# Reading a nanobody interface, one side chain at a time

The target is a cytoplasmic protein from Burkholderia, or possibly one domain of it.

Target sequence: MIADKQVASALNDMILQMGADLDRSLLTVQASCPESEFVAYREFVSQVMSTMLTDFMNPLYARHPDLKPPELT

Starting nanobody, numbered sequentially along the chain: DVQLVESGGGLVQPGGSLRLSCAASGRTSLLLSMGWFRQAPGKEREFIGAIFVSSGVTYYALSEKGRFTISRDNSKNTLYLQMNSLRPEDTAVYYCAASLKWFSMIEGSPDYWGQGTLVTVSS

Folding the sequences together gives this model.
């Protein structure tokens, strides 16, 4: 993915923060919206998170294994 | 409003295999992810891996590379953990878990827990 270690580290920090923000948004929608709206929103978020993992995070961690959180593949 | 029930635990010899099941019921349409944890005697509960329910994409703790496989049967709302090449240090209570959030699963704070199933690996 990204060869420069400092750039890769910065992008990794950003992508992990994006995941945390998406998690927080799911909590907000669950608390404040009808269940049907939450289910639709969660479907959107699930696709985004899956893409973040398979298309960026996994290739990034294959190149920079030391950046991978211990709890992730 | 989500119930998780594990099964399939038991006694197995080193080098053996075991498949755990987790039946999910209730408002399962709310779930983002389902996963597995374990807790060995005297140790903290540790994350094994999980699956995004909608996409079927799996992710694992770094330490469980290659021996454990997570899968899900959408038609039965059942999560599986296939464990191969078992070692005595795999002895633990294994927990099914489910979450509305991605990182809460990874951080060990899922929204729902099963009661656990004991796996003993003994020579």
């Amino acid at each position: 993915m990204i060869a420069d270690k400092q750039v890769a580290s910065a992008l990794n920090d950003m992508i992990l923060q994006m995941g945390a923000d998406l998690d927080r948004s799911l909590l907000t929608v669950q608390a404040s919206c009808p269940e049907s709206e939450f289910v639709a929103y969660r479907e959107f978020v699930s696709q985004v998170m899956s893409t973040m993992l398979t298309d960026f995070m996994n290739p990034l961690y294959a190149r920079h294994p030391d950046l991978k959180p211990p709890e992730l593949t | 409003d989500v119930q998780l029930v594990e099964s399939g635990g038991g006694l197995v010899q080193p080098g053996g295999s075991l498949r755990l099941s987790c039946a999910a019921s209730g408002r399962t349409s709310l779930l983002l992810s389902m996963g597995w944890f374990r807790q060995a005697p005297g140790k903290e509960r540790e994350f094994i891996g999980a699956i995004f329910v909608s996409s079927g994409v799996t992710y694992y703790a770094l330490s469980e590379k290659g021996r454990f496989t997570i899968s899900r049967d959408n038609s039965k709302n059942t999560l599986y953990l296939q464990m191969n090449s078992l070692r005595p240090e795999d002895t633990a209570v294994y927990y099914c878990a489910a979450s509305l959030k991605w990182f809460s699963m990874i951080e060990g704070s899922p929204d729902y827990w099963g009661q656990g199933t004991l796996v003993t690996v003994s020579s």

All structures and binding effects described here are computed predictions, not laboratory measurements.

## CDR3 and its neighbours on the target

What happens when the nanobody's Lys101 changes to Gln? This CDR3 lysine rests against the target's Asp23, which sits in a helix.

Result: Predicted affinity rises sharply, and Gln101 enters the working design. The glutamine still touches the target's Asp23, adds a hydrogen bond to its backbone and reaches Leu27. Lysine looks like the natural partner for an aspartate, but a shorter, neutral amide seems to fit this surface better.

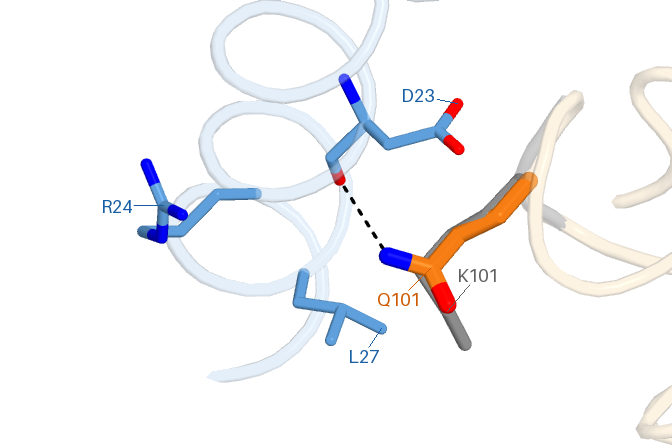
Lys101 to Gln, with the old side chain in gray, the new one in orange and the target's Asp23, Arg24 and Leu27 in blue. Each close-up shows one of several predicted models, with close polar atoms joined by dashes; the discussion ignores those that don't recur across predictions.

Next door, what does Trp102 to Tyr do? The tryptophan lies against the target's Met49, Leu53 and Met57, while its backbone hydrogen-bonds to Asp23.

Result: Predicted affinity falls steeply, so Trp102 stays. The variant cannot be placed reliably on the target. Tyrosine's smaller, more polar ring probably covers this hydrophobic patch less well.

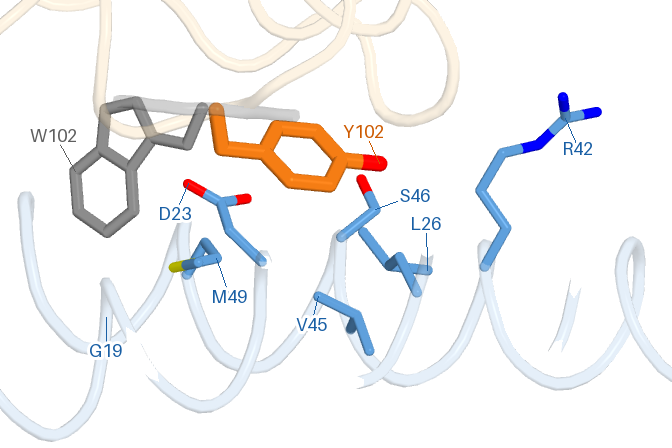
Trp102 to Tyr, among target residues including Gly19, Asp23 and Met49.

How does the interface respond to Ile106 to Leu? The isoleucine touches Glu71 and Leu72 in a target loop.

Result: Predicted affinity is essentially unchanged, and the working design keeps Ile106. Leucine holds on to the target's Leu72 but not Glu71, which suggests that the Glu71 contact contributes little.

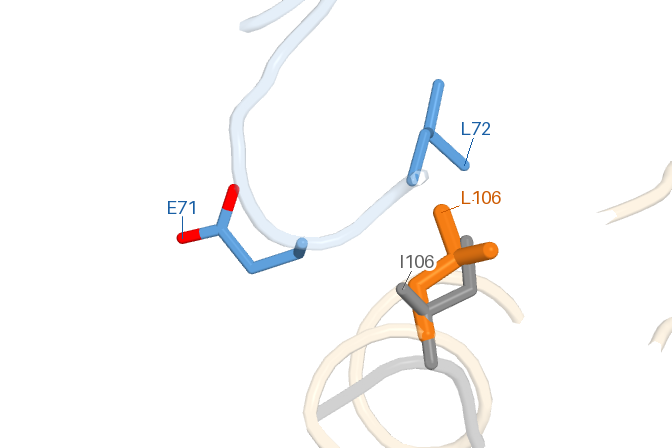
Ile106 to Leu, beside the target's Glu71 and Leu72.

What about Phe103 to Asn? The ring covers the target's Leu16, Gly19 and Ala20, and the residue's backbone bonds to Asp23.

Result: There is a large fall in predicted affinity, and Phe103 is kept. Asparagine preserves the backbone bond but loses the ring's packing. Elsewhere, the nanobody's Trp102 picks up the target's Gly19, while Ile106 lets go of the target's Glu71. Glycine and alanine leave a shallow surface on a helix, which a small polar side chain probably cannot cover.

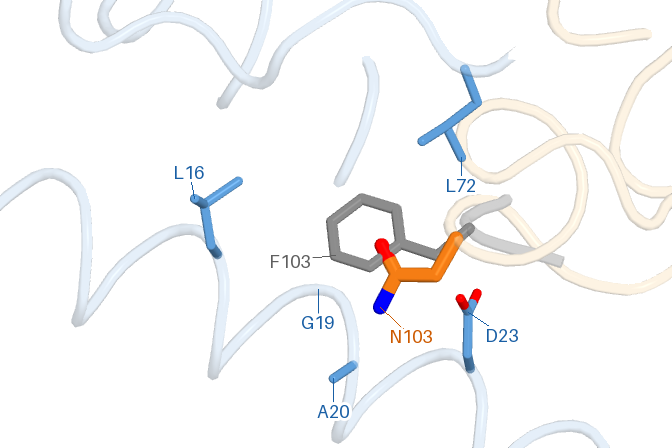
Phe103 to Asn, with the target's Leu16, Gly19, Ala20 and Asp23.

## CDR1 and CDR2 along a helical face

In CDR2, what follows from Ser54 to Leu? The serine hydrogen-bonds to the target's Glu43.

Result: Predicted affinity falls a long way, and Ser54 remains. No trustworthy binding arrangement emerges. Leucine has no hydroxyl to offer, and its greasy bulk may be hard to accommodate beside a charged residue.

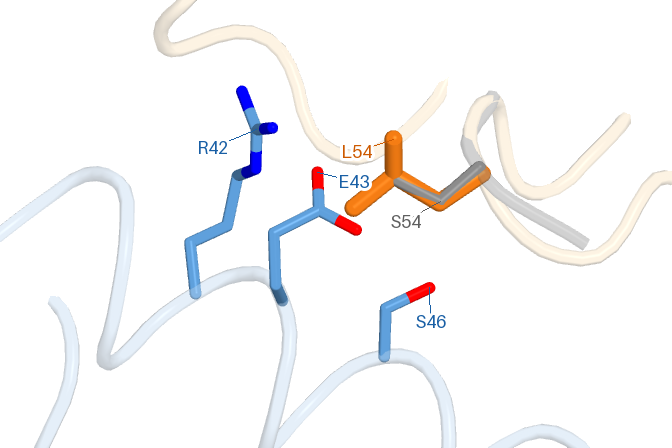
Ser54 to Leu, overlaid on the earlier design's pose near the target's Arg42, Glu43 and Ser46.

Over in CDR1, how does Leu32 to Arg fare? The leucine nestles against the target's Arg42, Ser46 and Met49.

Result: This step brings a steep fall in predicted affinity, so Leu32 stays. The modelled complex is too uncertain to read contacts from. A likely problem is that a long, positive side chain lands in a packing site next to the target's own Arg42.

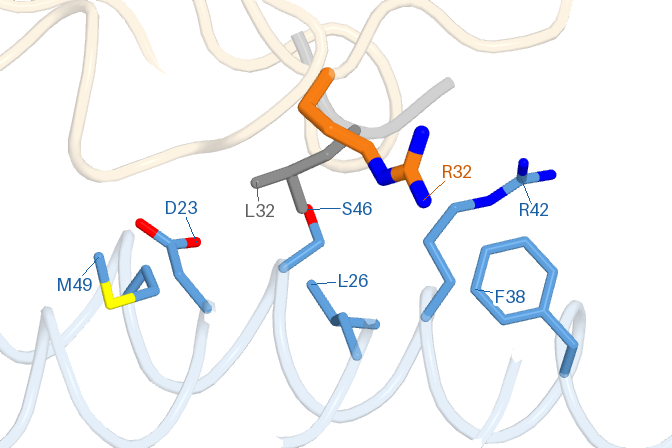
Leu32 to Arg, among target residues including Leu26, Arg42, Ser46 and Met49.

What is the effect of Ser29 to Gly? This CDR1 serine hydrogen-bonds to the target's Glu35 and, through its backbone, to Arg42.

Result: Predicted affinity falls heavily, and the serine is retained. The variant finds no convincing position on the target. Glycine removes the hydroxyl and makes the backbone more flexible, either of which could unsettle the loop.

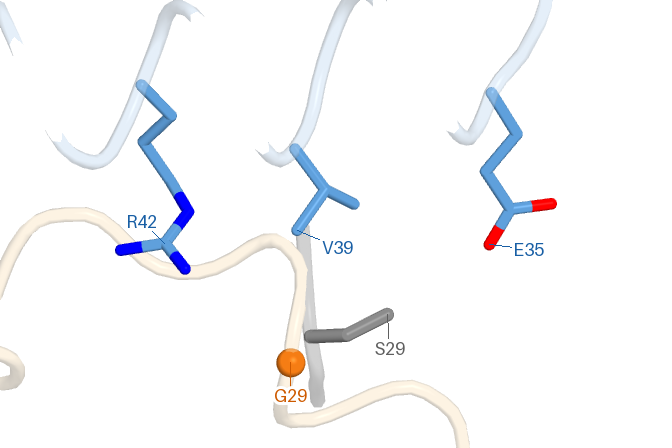
Ser29 to Gly, near the target's Glu35, Val39 and Arg42.

One position along, what does Leu30 to Glu change? The leucine leans on the target's Glu35 and Phe38.

Result: The fall in predicted affinity is large, and Leu30 stays. Glutamate only grazes the target's Gln30, Phe38 and Arg42, and the nanobody's Arg27 loses its salt bridge to the target's Glu35. The substitution probably both gives up hydrophobic packing and brings like charges together.

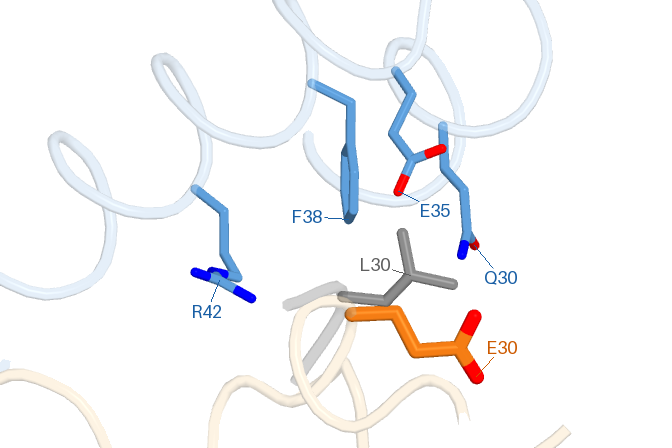
Leu30 to Glu, with the target's Gln30, Glu35, Phe38 and Arg42.

## CDR2 around the target's Ser50

How does Val57 to Leu play out? The valine sits against the target's Ser50 and Thr54, a helical turn apart.

Result: Predicted affinity falls sharply, leaving Val57 in place. The prediction offers no dependable view of the new contacts. Leucine is also hydrophobic, so the likely issue is shape: it is longer and branches farther from the backbone.

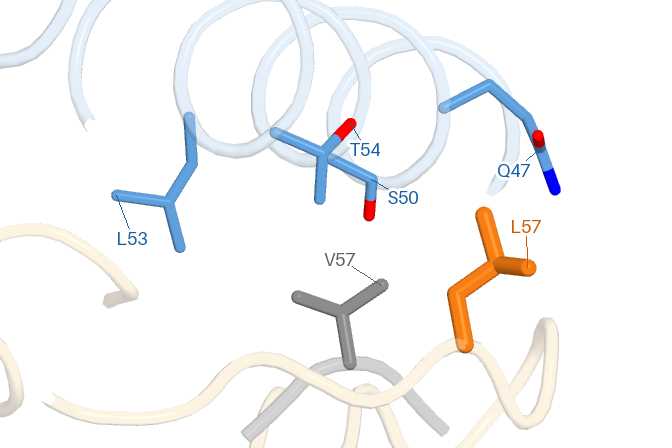
Val57 to Leu, beside the target's Gln47, Ser50, Leu53 and Thr54.

What comes of Phe52 to Asn? This ring presses against the target's Met49 and Ser50.

Result: Predicted affinity falls far below that of the working design, which keeps Phe52. Where the variant would sit is unclear. A small amide presumably cannot replace the broad nonpolar face that the ring offers to methionine.

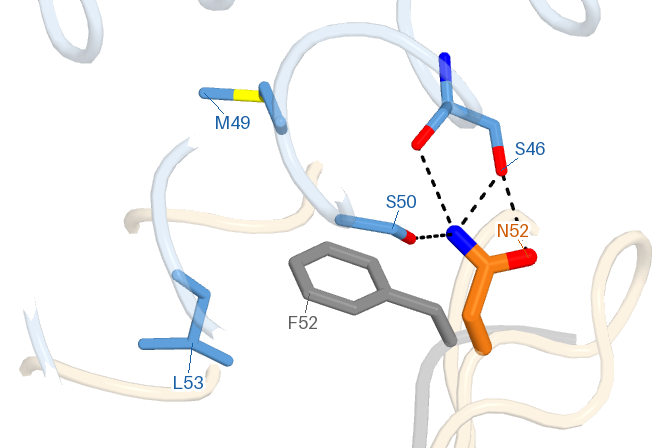
Phe52 to Asn, with the target's Ser46, Met49, Ser50 and Leu53.

And what about Ser55 to Thr? The serine forms a hydrogen bond with the target's Ser50.

Result: Predicted affinity rises, and Thr55 joins Gln101 in the working design. Threonine keeps the hydrogen bond and also packs against the target's Ser46, Gln47 and Ser50. The nanobody's neighbouring Ser54 gains a hydrogen bond to the target's Ser46. The added methyl group seems to fill spare room without displacing the hydroxyl.

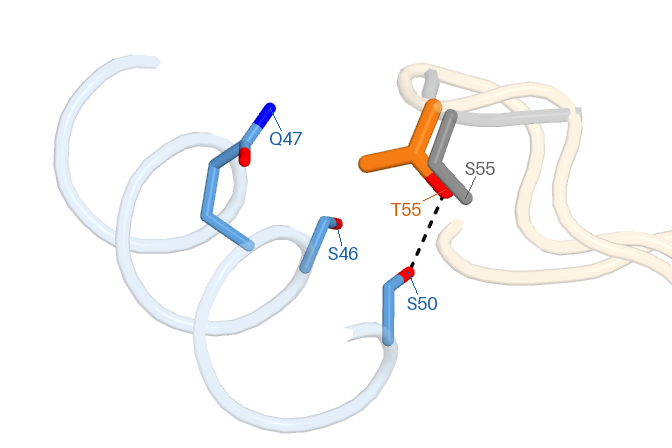
Ser55 to Thr, beside the target's Ser46, Gln47 and Ser50.

## Nonpolar side chains across the binding loops

Back in CDR3, what does Phe103 to Val do? The phenylalanine spans the target's Leu16, Gly19 and Ala20, with a backbone bond to Asp23.

Result: Predicted affinity falls, and Phe103 stays. Valine keeps the backbone bond and touches the target's Gly19 and Asp23, but misses Leu16 and Ala20. The nanobody's Trp102 gains contact with the target's Gly19, and its Glu107 no longer sits close to the like-charged target residue Glu71. Valine seems to replace part of the ring's packing, which may explain why the fall is milder than with asparagine.

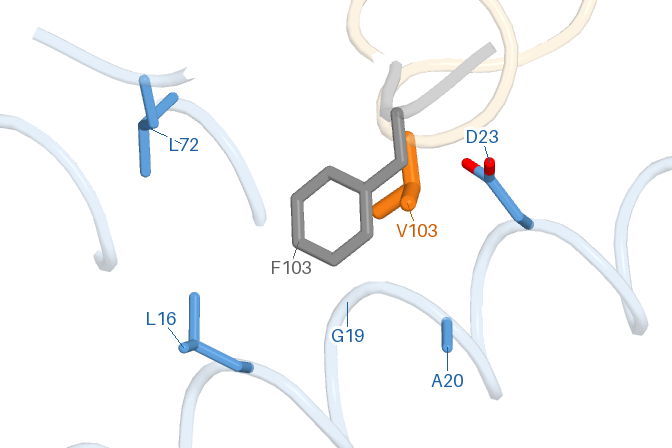
Phe103 to Val, with the target's Leu16, Gly19, Ala20 and Asp23.

In CDR2, how does Val57 to Asn turn out? The valine's partners on the target, Ser50 and Thr54, both carry hydroxyl groups.

Result: A steep fall in predicted affinity leaves Val57 in the working design. Asparagine hydrogen-bonds to both partners but packs only against Ser50. The nanobody's Leu100 also loses the target's Gln30, while Trp102 gains the target's Gly19. These contacts do not readily explain so large a fall, though the new bonds may fail to repay the cost of stripping water from an amide.

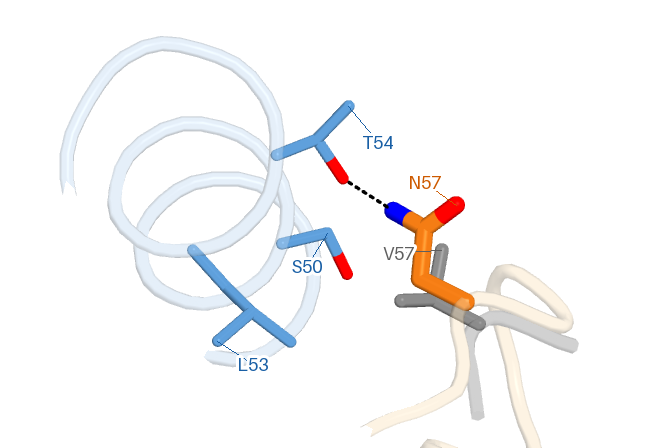
Val57 to Asn, beside the target's Ser50, Leu53 and Thr54.

What happens with Leu31 to Asp in CDR1? The leucine meets the target through a backbone hydrogen bond to Arg42.

Result: Predicted affinity falls greatly, and Leu31 is kept. The nanobody binds in a different modelled pose, where the aspartate makes no consistent contact with the target. The leucine side chain may help shape the loop so that its backbone can make the bond.

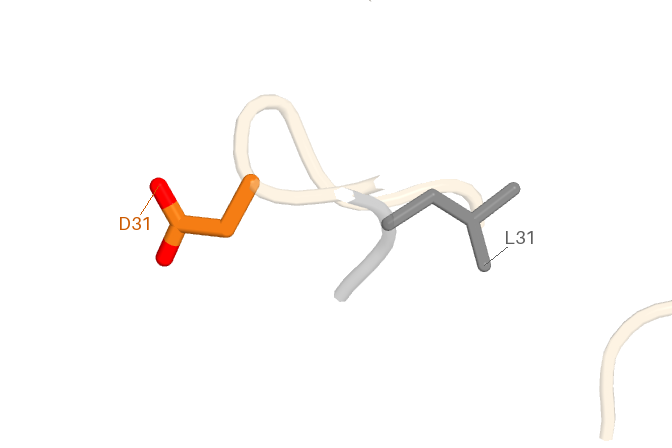
Leu31 to Asp, with the earlier nanobody overlaid on the variant's pose and no target residue near enough to draw.

How does CDR3 respond to Trp102 to Leu? The tryptophan contacts the target's Met49, Leu53 and Met57, and bonds to Asp23 through its backbone.

Result: Predicted affinity falls sharply, so Trp102 remains. The variant has no well-defined placement. Taken with the tyrosine step, this suggests that being aromatic or hydrophobic is not enough, and that the site favors the size and shape of tryptophan's fused rings.

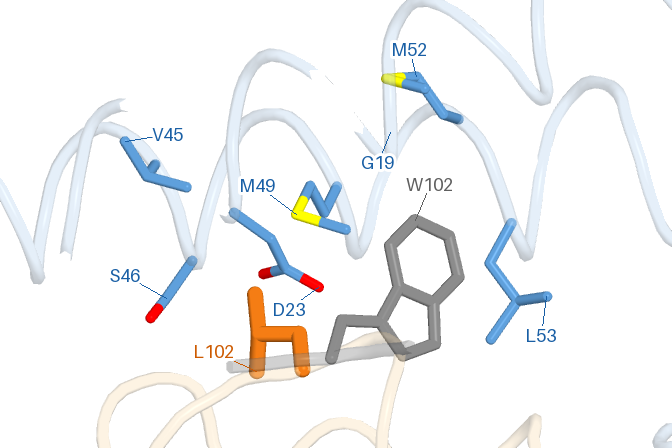
Trp102 to Leu, among target residues including Asp23, Met49, Met52 and Leu53.

What does Val57 to Phe bring to CDR2? The valine lies against the target's Ser50 and Thr54.

Result: Predicted affinity falls by a wide margin, and Val57 stays. No reliable complex is predicted, possibly because the ring is too bulky. With leucine and asparagine also faring poorly, the position appears to prefer a compact, nonpolar side chain that branches near the backbone.

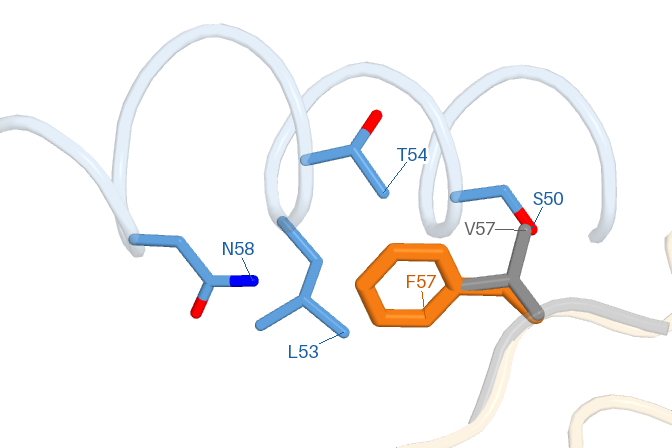
Val57 to Phe, overlaid on the earlier design's pose near the target's Ser50, Leu53, Thr54 and Asn58.

## The whole interface

The highest-ranked variant in the series carries Lys101 to Gln and Ser55 to Thr. Its predicted affinity is far above that of the start, and its interface is modelled with confidence.

Its sequence: DVQLVESGGGLVQPGGSLRLSCAASGRTSLLLSMGWFRQAPGKEREFIGAIFVSTGVTYYALSEKGRFTISRDNSKNTLYLQMNSLRPEDTAVYYCAASLQWFSMIEGSPDYWGQGTLVTVSS

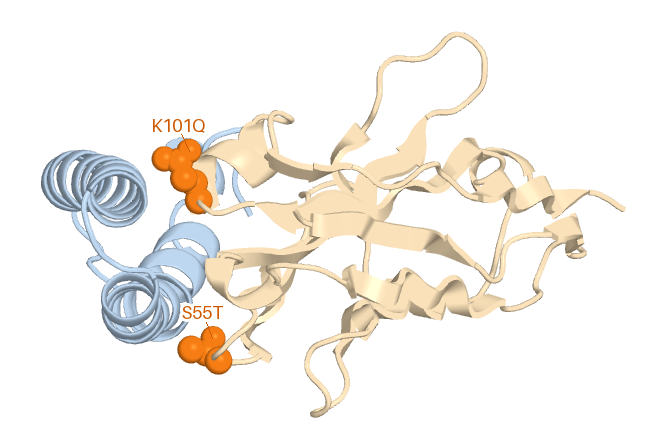
The whole final complex, with the target in pale blue, the nanobody in pale orange and the side chains that differ from the start as orange spheres.

What this target wants, according to the predictions, is well-fitted nonpolar cover for its helical surfaces. In CDR3, that means large rings: Trp102 over the target's Met49, Leu53 and Met57, and Phe103 over its Leu16, Gly19 and Ala20. CDR2 supplies Phe52 against the target's Met49 and a compact Val57 against its Ser50 and Thr54. CDR1 favors leucines at 30, 31 and 32. Nanobody position 106, which faces a target loop, accepts either isoleucine or leucine.

Among polar residues, the predictions favor neutral side chains that hydrogen-bond while fitting closely: Gln101 at the target's Asp23, Thr55 at its Ser50, Ser29 at its Glu35 and a small Ser54 near its Glu43 and Ser46. They argue against putting charges in place of the CDR1 leucines, shrinking the aromatic residues, removing the hydroxyls at nanobody positions 29 and 54, or making position 57 larger or polar, even when that adds hydrogen bonds.